User: The target is a MIP18 family-like domain-containing protein.

Target sequence: MEKKDEVVEVLRGVLDPHTGVSVYDMGLISEIVVTNDSVSLTFMPTSPFCPVGVELAKAIRDNVLGIAGVKACNVKVVGHIRADQINKELTA

Starting binder: SRRLARLIIRILRRAGTPEARRLARVFRRLFLEGDEEAEFELGFFDYDRLRRIMRSMSRRDARRLARLMAEVFEADGPREFVRRLLQ

Structure prediction before any mutation:
Amino acid sequence: MEKKDEVVEVLRGVLDPHTGVSVYDMGLISEIVVTNDSVSLTFMPTSPFCPVGVELAKAIRDNVLGIAGVKACNVKVVGHIRADQINKELTA
Amino acid sequence: SRRLARLIIRILRRAGTPEARRLARVFRRLFLEGDEEAEFELGFFDYDRLRRIMRSMSRRDARRLARLMAEVFEADGPREFVRRLLQ
């Protein structure tokens, strides 16, 4: 199984609390790139005002970091009114 | 901030559709009445709903509304926010 397939399977376990459907199956994840021991991906919440956007982005990052051999995960949030603030918080 | 909310509400009421009127009520509750519950209701306005509202008004009004919303919420990327809203 390729590392990217492992990332996708993990993301199918990260559920949007409003729908009960995974962030991956809802089409909220794009641009998954695996390079050595790092993963990068883009997350776009359904609403620019999503009140749980930070927590969901952190859940995405933390679940990907739980994959064996993954040492870094860059989650880029787009389409949120506080995207820059969320992205800064994710890299802290 | 109350002044910006009043401008937003006026534009939404001019559009007059049920979705636009509902969003106007959310802005009134949030910014004019201090109703914290309105914030959760705002989160249910996804991009599809917002774009339908934008398409229900003149292009000039839609651009002004998008810019006012970026301003009242102090959007981190106001140009990107406006662009996504007007798609």
């Amino acid at each position: 199984m390729e590392k990217k397939d492992e990332v996708v399977e993990v993301l199918r376990g990260v559920l949007d609390p409003h729908t009960g459907v995974s962030v991956y199956d809802m089409g909220l994840i794009s641009e998954i790139v695996v390079t050595n021991d790092s993963v990068s991906l883009t997350f776009m919440p359904t609403s620019p005002f999503c009140p749980v956007g930070v927590e969901l982005a952190k859940a995405i990052r933390d679940n990907v970091l739980g994959i064996a051999g993954v040492k870094a995960c860059n989650v880029k949030v787009v389409g949120h009114i506080r995207a820059d603030q969320i992205n800064k918080e994710l890299t802290a | 901030s109350r002044r910006l909310a009043r401008l937003i509400i006026r534009i939404l009421r001019r559009a007059g559709t049920p979705e636009a009127r509902r969003l106007a009520r959310v802005f009134r509750r949030l910014f004019l009445e201090g109703d914290e519950e309105a914030e959760f209701e705002l989160g249910f306005f996804d991009y599809d709903r917002l774009r339908r509202i934008m398409r229900s008004m003149s292009r000039r009004d839609a651009r002004r509304l998008a810019r006012l919303m970026a301003e009242v919420f102090e959007a981190d990327g106001p140009r990107e926010f406006v662009r996504r809203l007007l798609q």

Expert: All structures and outcomes here are model predictions, untested by experiment.

User: What happens with D to H at binder position 46 and Y to K at position 47?

Expert: The mutant ranks far worse. In the parent sequence, binder D46 rests against target T46, while binder Y47 packs against target M44, S47 and P48 and hydrogen bonds to the backbones of T46 and G79. The mutant cannot be placed reliably, so losing the aromatic ring is only a plausible cause.

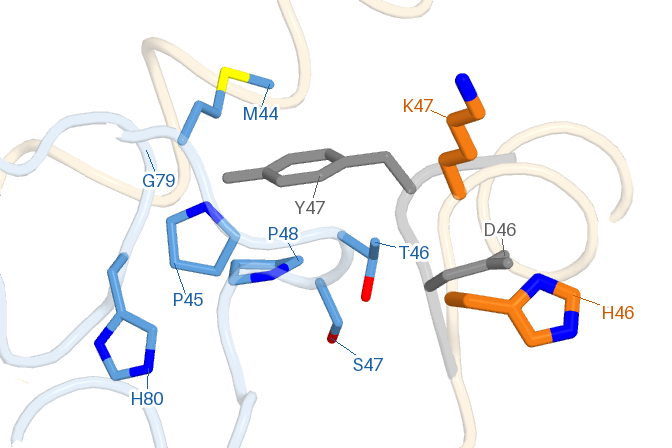
Y to K at position 47 and D to H at position 46, with old side chains gray, new ones orange, and target residues, including M44, T46 and P48, blue. In every panel, a dashed line is a polar contact in that particular model; the text counts only contacts that most of the models share.

User: And L to A at position 50 with A to M at position 75?

Expert: Predicted affinity falls sharply. Binder L50 normally meets target P48 and F49, and binder A75 meets target I81. Alanine may leave a hydrophobic gap, or methionine may crowd its neighbors, but there is no dependable model of this complex.

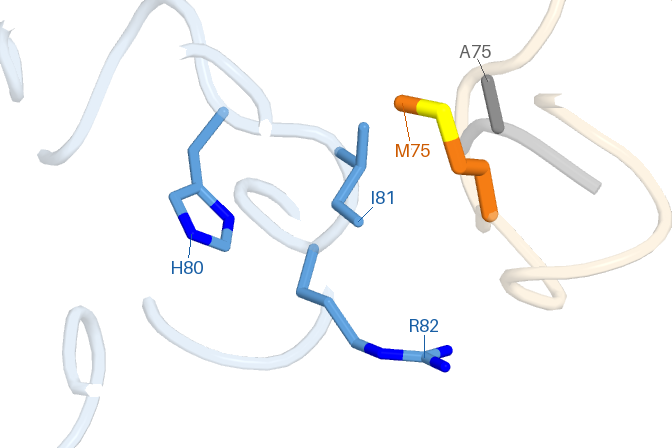
A to M at position 75, near target H80, I81 and R82.

User: What about D to S at position 46 alone?

Expert: This is computed to be favorable and becomes the parent sequence. Serine keeps the loop's contact with target T46. Elsewhere, binder F40 gains packing and a backbone hydrogen bond with target H18, while binder M69 leaves target F49. A small, uncharged residue may let the loop settle more comfortably.

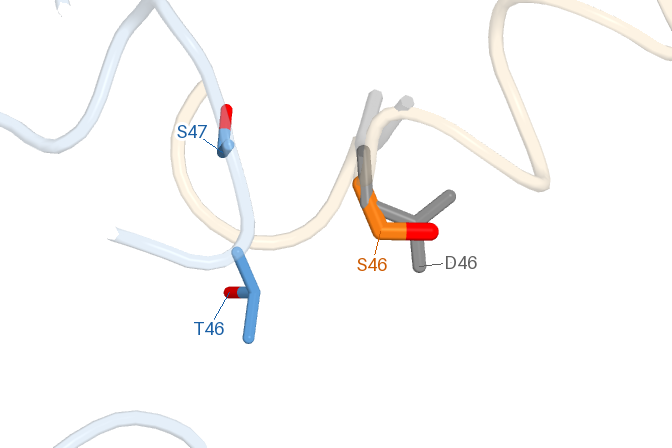
D to S at position 46, beside target T46 and S47.

User: How do E to V at position 39 and L to F at position 42 fare?

Expert: The pair ranks worse. In helix 3, valine gives up most of glutamate's contact with target P51. Phenylalanine still meets target F49 and adds a backbone hydrogen bond to S47, while binder F40 shifts its packing from target H18 to P51. These mixed changes single out neither mutation.

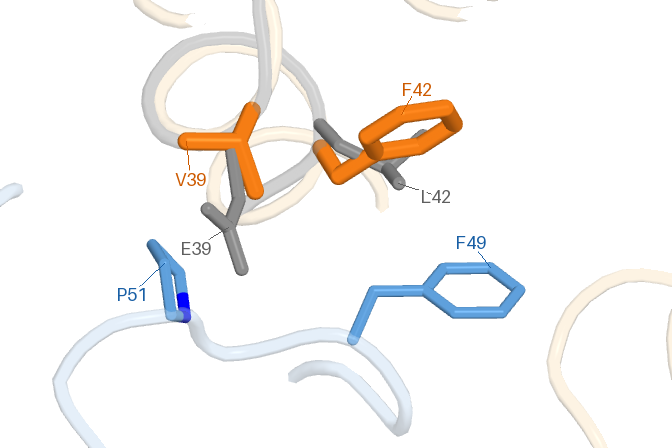
L to F at position 42 and E to V at position 39, with target F49 and P51.

User: What about F to L at position 73 with E to G at position 74?

Expert: Predicted affinity rises, and both mutations join the parent sequence. Leucine, ending helix 5, keeps the hydrophobic contacts with target F49 and I81 and adds a backbone hydrogen bond to R82. Glycine retains glutamate's backbone bond to target R82. A smaller side chain or a more flexible loop may ease the fit.

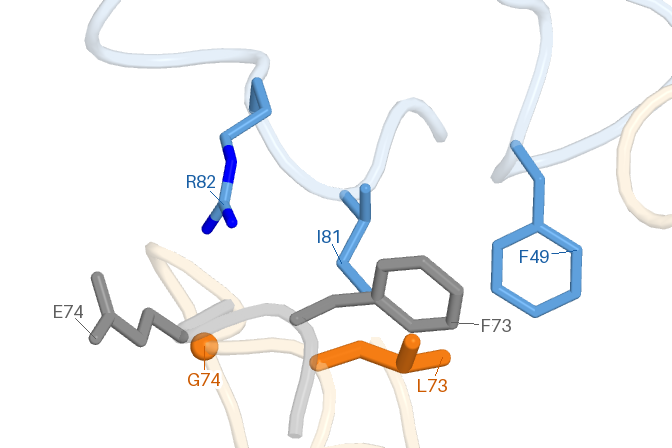
F to L at position 73 and E to G at position 74, with target F49, I81 and R82.

User: And L to F at position 73, keeping the glycine?

Expert: That reversal is predicted to bind worse, so leucine itself helps here. Phenylalanine still reaches target F49 and I81, but binder positions 73 and 74 both lose their backbone bonds to target R82, perhaps because the ring displaces the backbone.

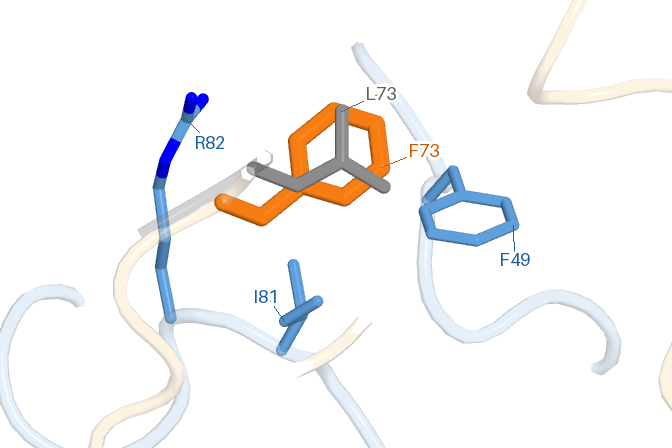
L to F at position 73, with target F49, I81 and R82.

User: What do G to Q at position 43 and D to N at position 76 do?

Expert: They are computed to be unfavorable. Glutamine in helix 3 packs against target P51, which glycine only grazes. Asparagine removes a negative charge near target D84 but loses the loop's hydrogen bond to the target Q85 backbone. Binder M69 and F81 also leave target F49. Either mutation could be responsible.

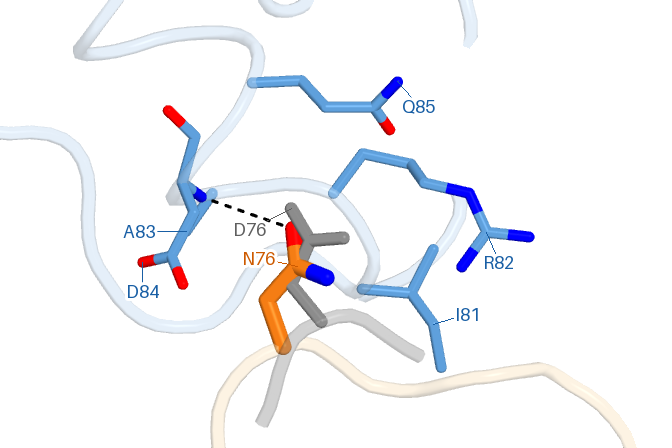
D to N at position 76, alongside target I81 through Q85.

User: How about F to W at position 40 with R to H at position 84?

Expert: Predicted affinity falls. Tryptophan in helix 3 spans target H18 and P51, where phenylalanine meets only P51. However, the shorter histidine in helix 6 nearly loses arginine's contact with target G79, and binder M69 leaves target F49. These losses may outweigh the gain.

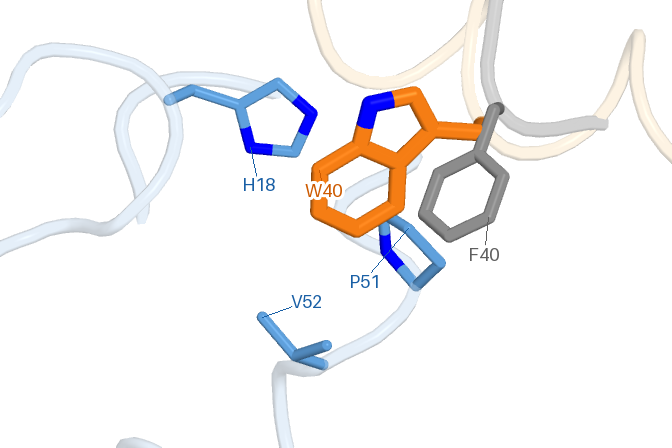
F to W at position 40, near target H18, P51 and V52.

User: And R to H at position 51 with E to D at position 80?

Expert: This mutant ranks better and becomes the parent sequence. Position 51, in helix 4, has no consistent target contact before or after, and position 80, in helix 6, gains only a faint one with target G79. The contacts do not explain the improvement.

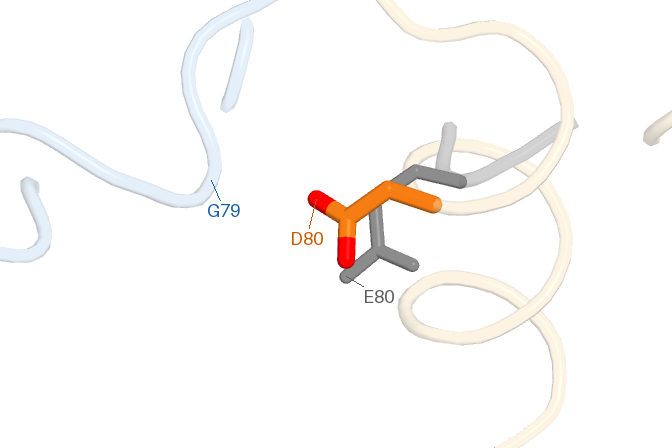
E to D at position 80, near target G79.

User: What about L to R at position 4 with G to N at position 77?

Expert: Predicted affinity is essentially unchanged, so the parent sequence stays. Neither the helix 1 site nor the loop site steadily engages the target, with old or new residues.

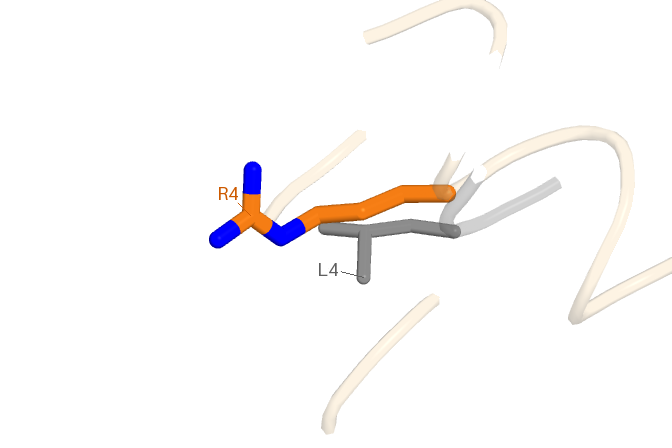
L to R at position 4, with no target residue near enough to show.

User: How do F to R at position 44 and Y to D at position 47 fare?

Expert: They are computed to be strongly unfavorable. In the parent sequence, binder F44 lies against target H18, and binder Y47, in helix 4, covers target M44, S47, P48 and G79. No reliable arrangement emerges for the mutant, but charged groups probably substitute poorly for these rings.

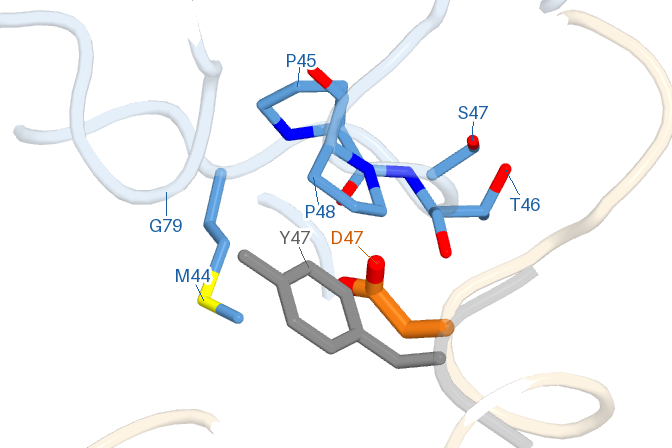
Y to D at position 47, overlaid on the parent's pose, with target M44 through P48 and G79.

User: And Y to L at position 47 with D to E at position 80?

Expert: The mutant is predicted to bind far worse. Leucine merely brushes target T46 and P48, losing tyrosine's broad packing and hydrogen bonds. Glutamate drops the faint contact with target G79, and binder R84 leaves target M44 and V78. Hydrophobicity alone seems insufficient at position 47, though that mutation is not isolated.

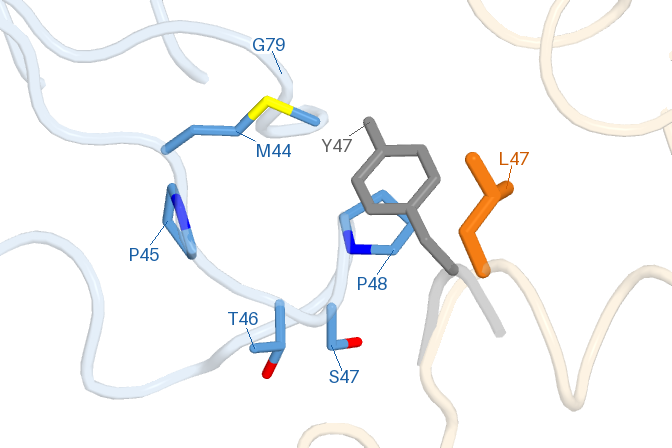
Y to L at position 47, with target M44 through P48 and G79.

User: What about D to H at position 76 with R to I at position 84?

Expert: It ranks far worse. Histidine keeps the backbone pairing with target I81 but loses aspartate's hydrogen bonds to the target backbone at D84 and Q85. Isoleucine only skims target G79, whereas arginine stretches across target M44, V78 and G79. Both losses may matter.

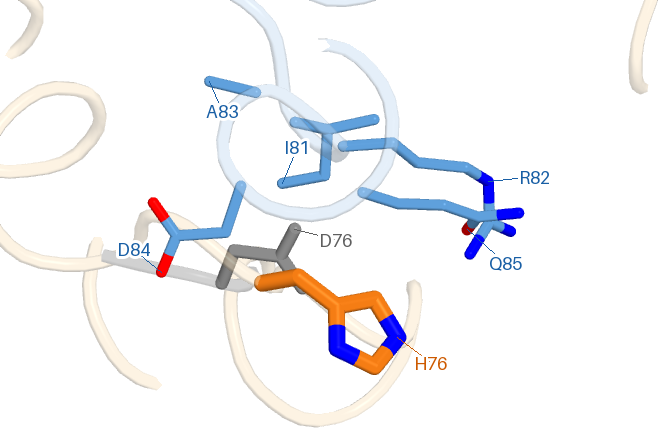
D to H at position 76, beside target I81 through Q85.

User: What if D to H at position 76 comes with L to Y at position 42?

Expert: Predicted affinity again falls steeply. Tyrosine meets target F49 as leucine does, while histidine again lacks the bonds to target D84 and Q85. These lie at the start of a helix, where exposed backbone NH groups suit a carboxylate. That suggests why aspartate fits despite the nearby negative charge of target D84.

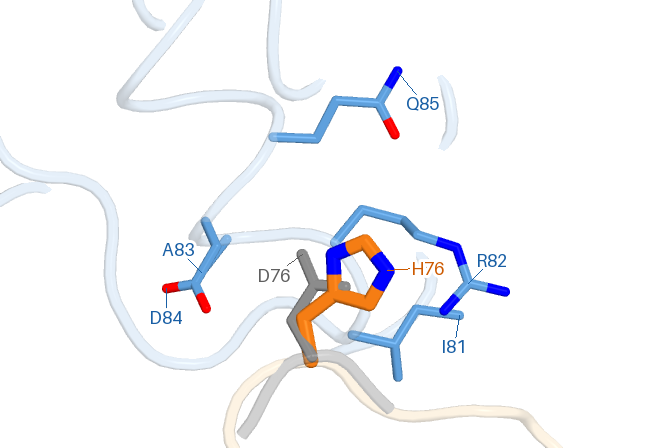
D to H at position 76, with target residues including D84 and Q85.

User: And G to A at position 43 with D to P at position 76?

Expert: This pair is computed to be highly unfavorable. Alanine gains packing with target P51 and a backbone bond to S47. Proline touches target Q85 but makes none of aspartate's hydrogen bonds, even to target I81. Its lack of both a backbone NH and a carboxylate is the likely problem.

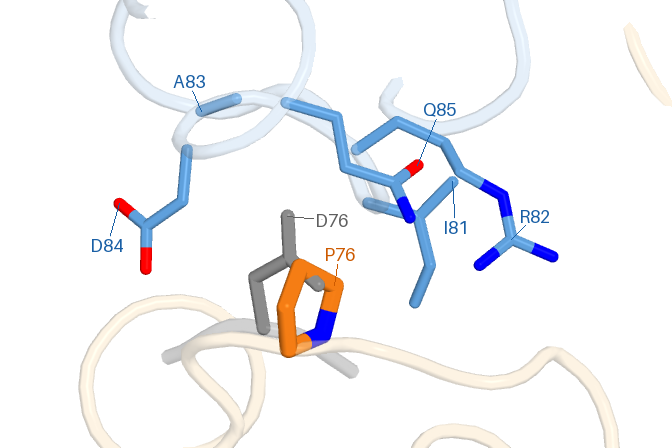
D to P at position 76, alongside target I81 through Q85.

User: How about L to A at position 42 with F to L at position 45?

Expert: The mutant ranks far worse. Position 42 still touches target F49, and position 45 keeps its backbone bond to target S47, although binder R84 leaves target M44. The contacts explain little; smaller side chains might weaken the binder's own packing.

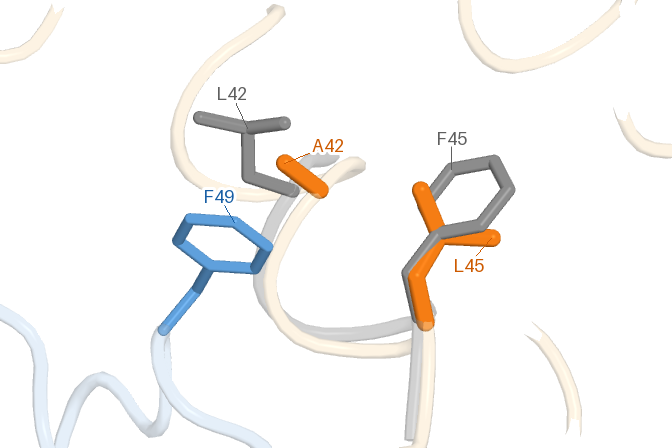
F to L at position 45 and L to A at position 42, near target F49.

User: Which design ranks best overall?

Expert: It carries D to S at position 46, R to H at position 51, F to L at position 73, E to G at position 74 and E to D at position 80. It is predicted to bind far better than the start, with a confidently modelled interface.

Final binder: SRRLARLIIRILRRAGTPEARRLARVFRRLFLEGDEEAEFELGFFSYDRLHRIMRSMSRRDARRLARLMAEVLGADGPRDFVRRLLQ

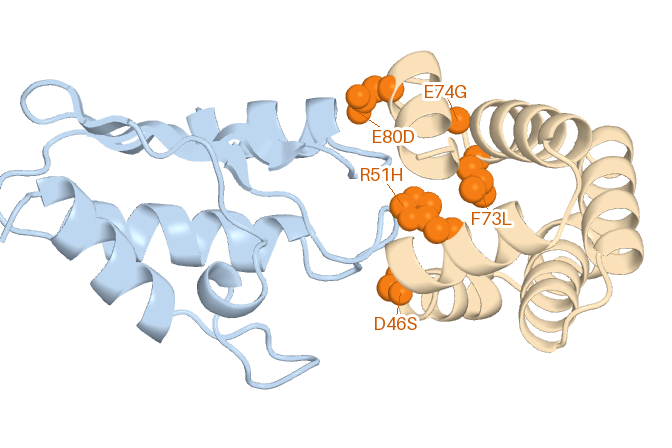
The whole final complex, with the target pale blue, the binder pale orange and side chains that differ from the start as orange spheres.

User: What does this target want from a binder?

Expert: The predictions favor hydrophobic cover over target P48, F49 and I81, supplied by binder L42, L50, L73, A75 and F81, with binder F44 against target H18. Two binder residues appear to anchor the interface: tyrosine at 47, combining broad packing with hydrogen bonds, and aspartate at 76, bonding to the target backbone at I81, D84 and Q85. The predictions also prefer small, neutral serine to aspartate at 46, and leucine to phenylalanine at 73, where the binder backbone meets target R82. Arginine's long reach seems useful at binder position 84.

They disfavor replacing binder Y47 or D76, shortening R84, or trimming the hydrophobic residues at 42, 45 and 50, although each of these warnings rests on paired mutations.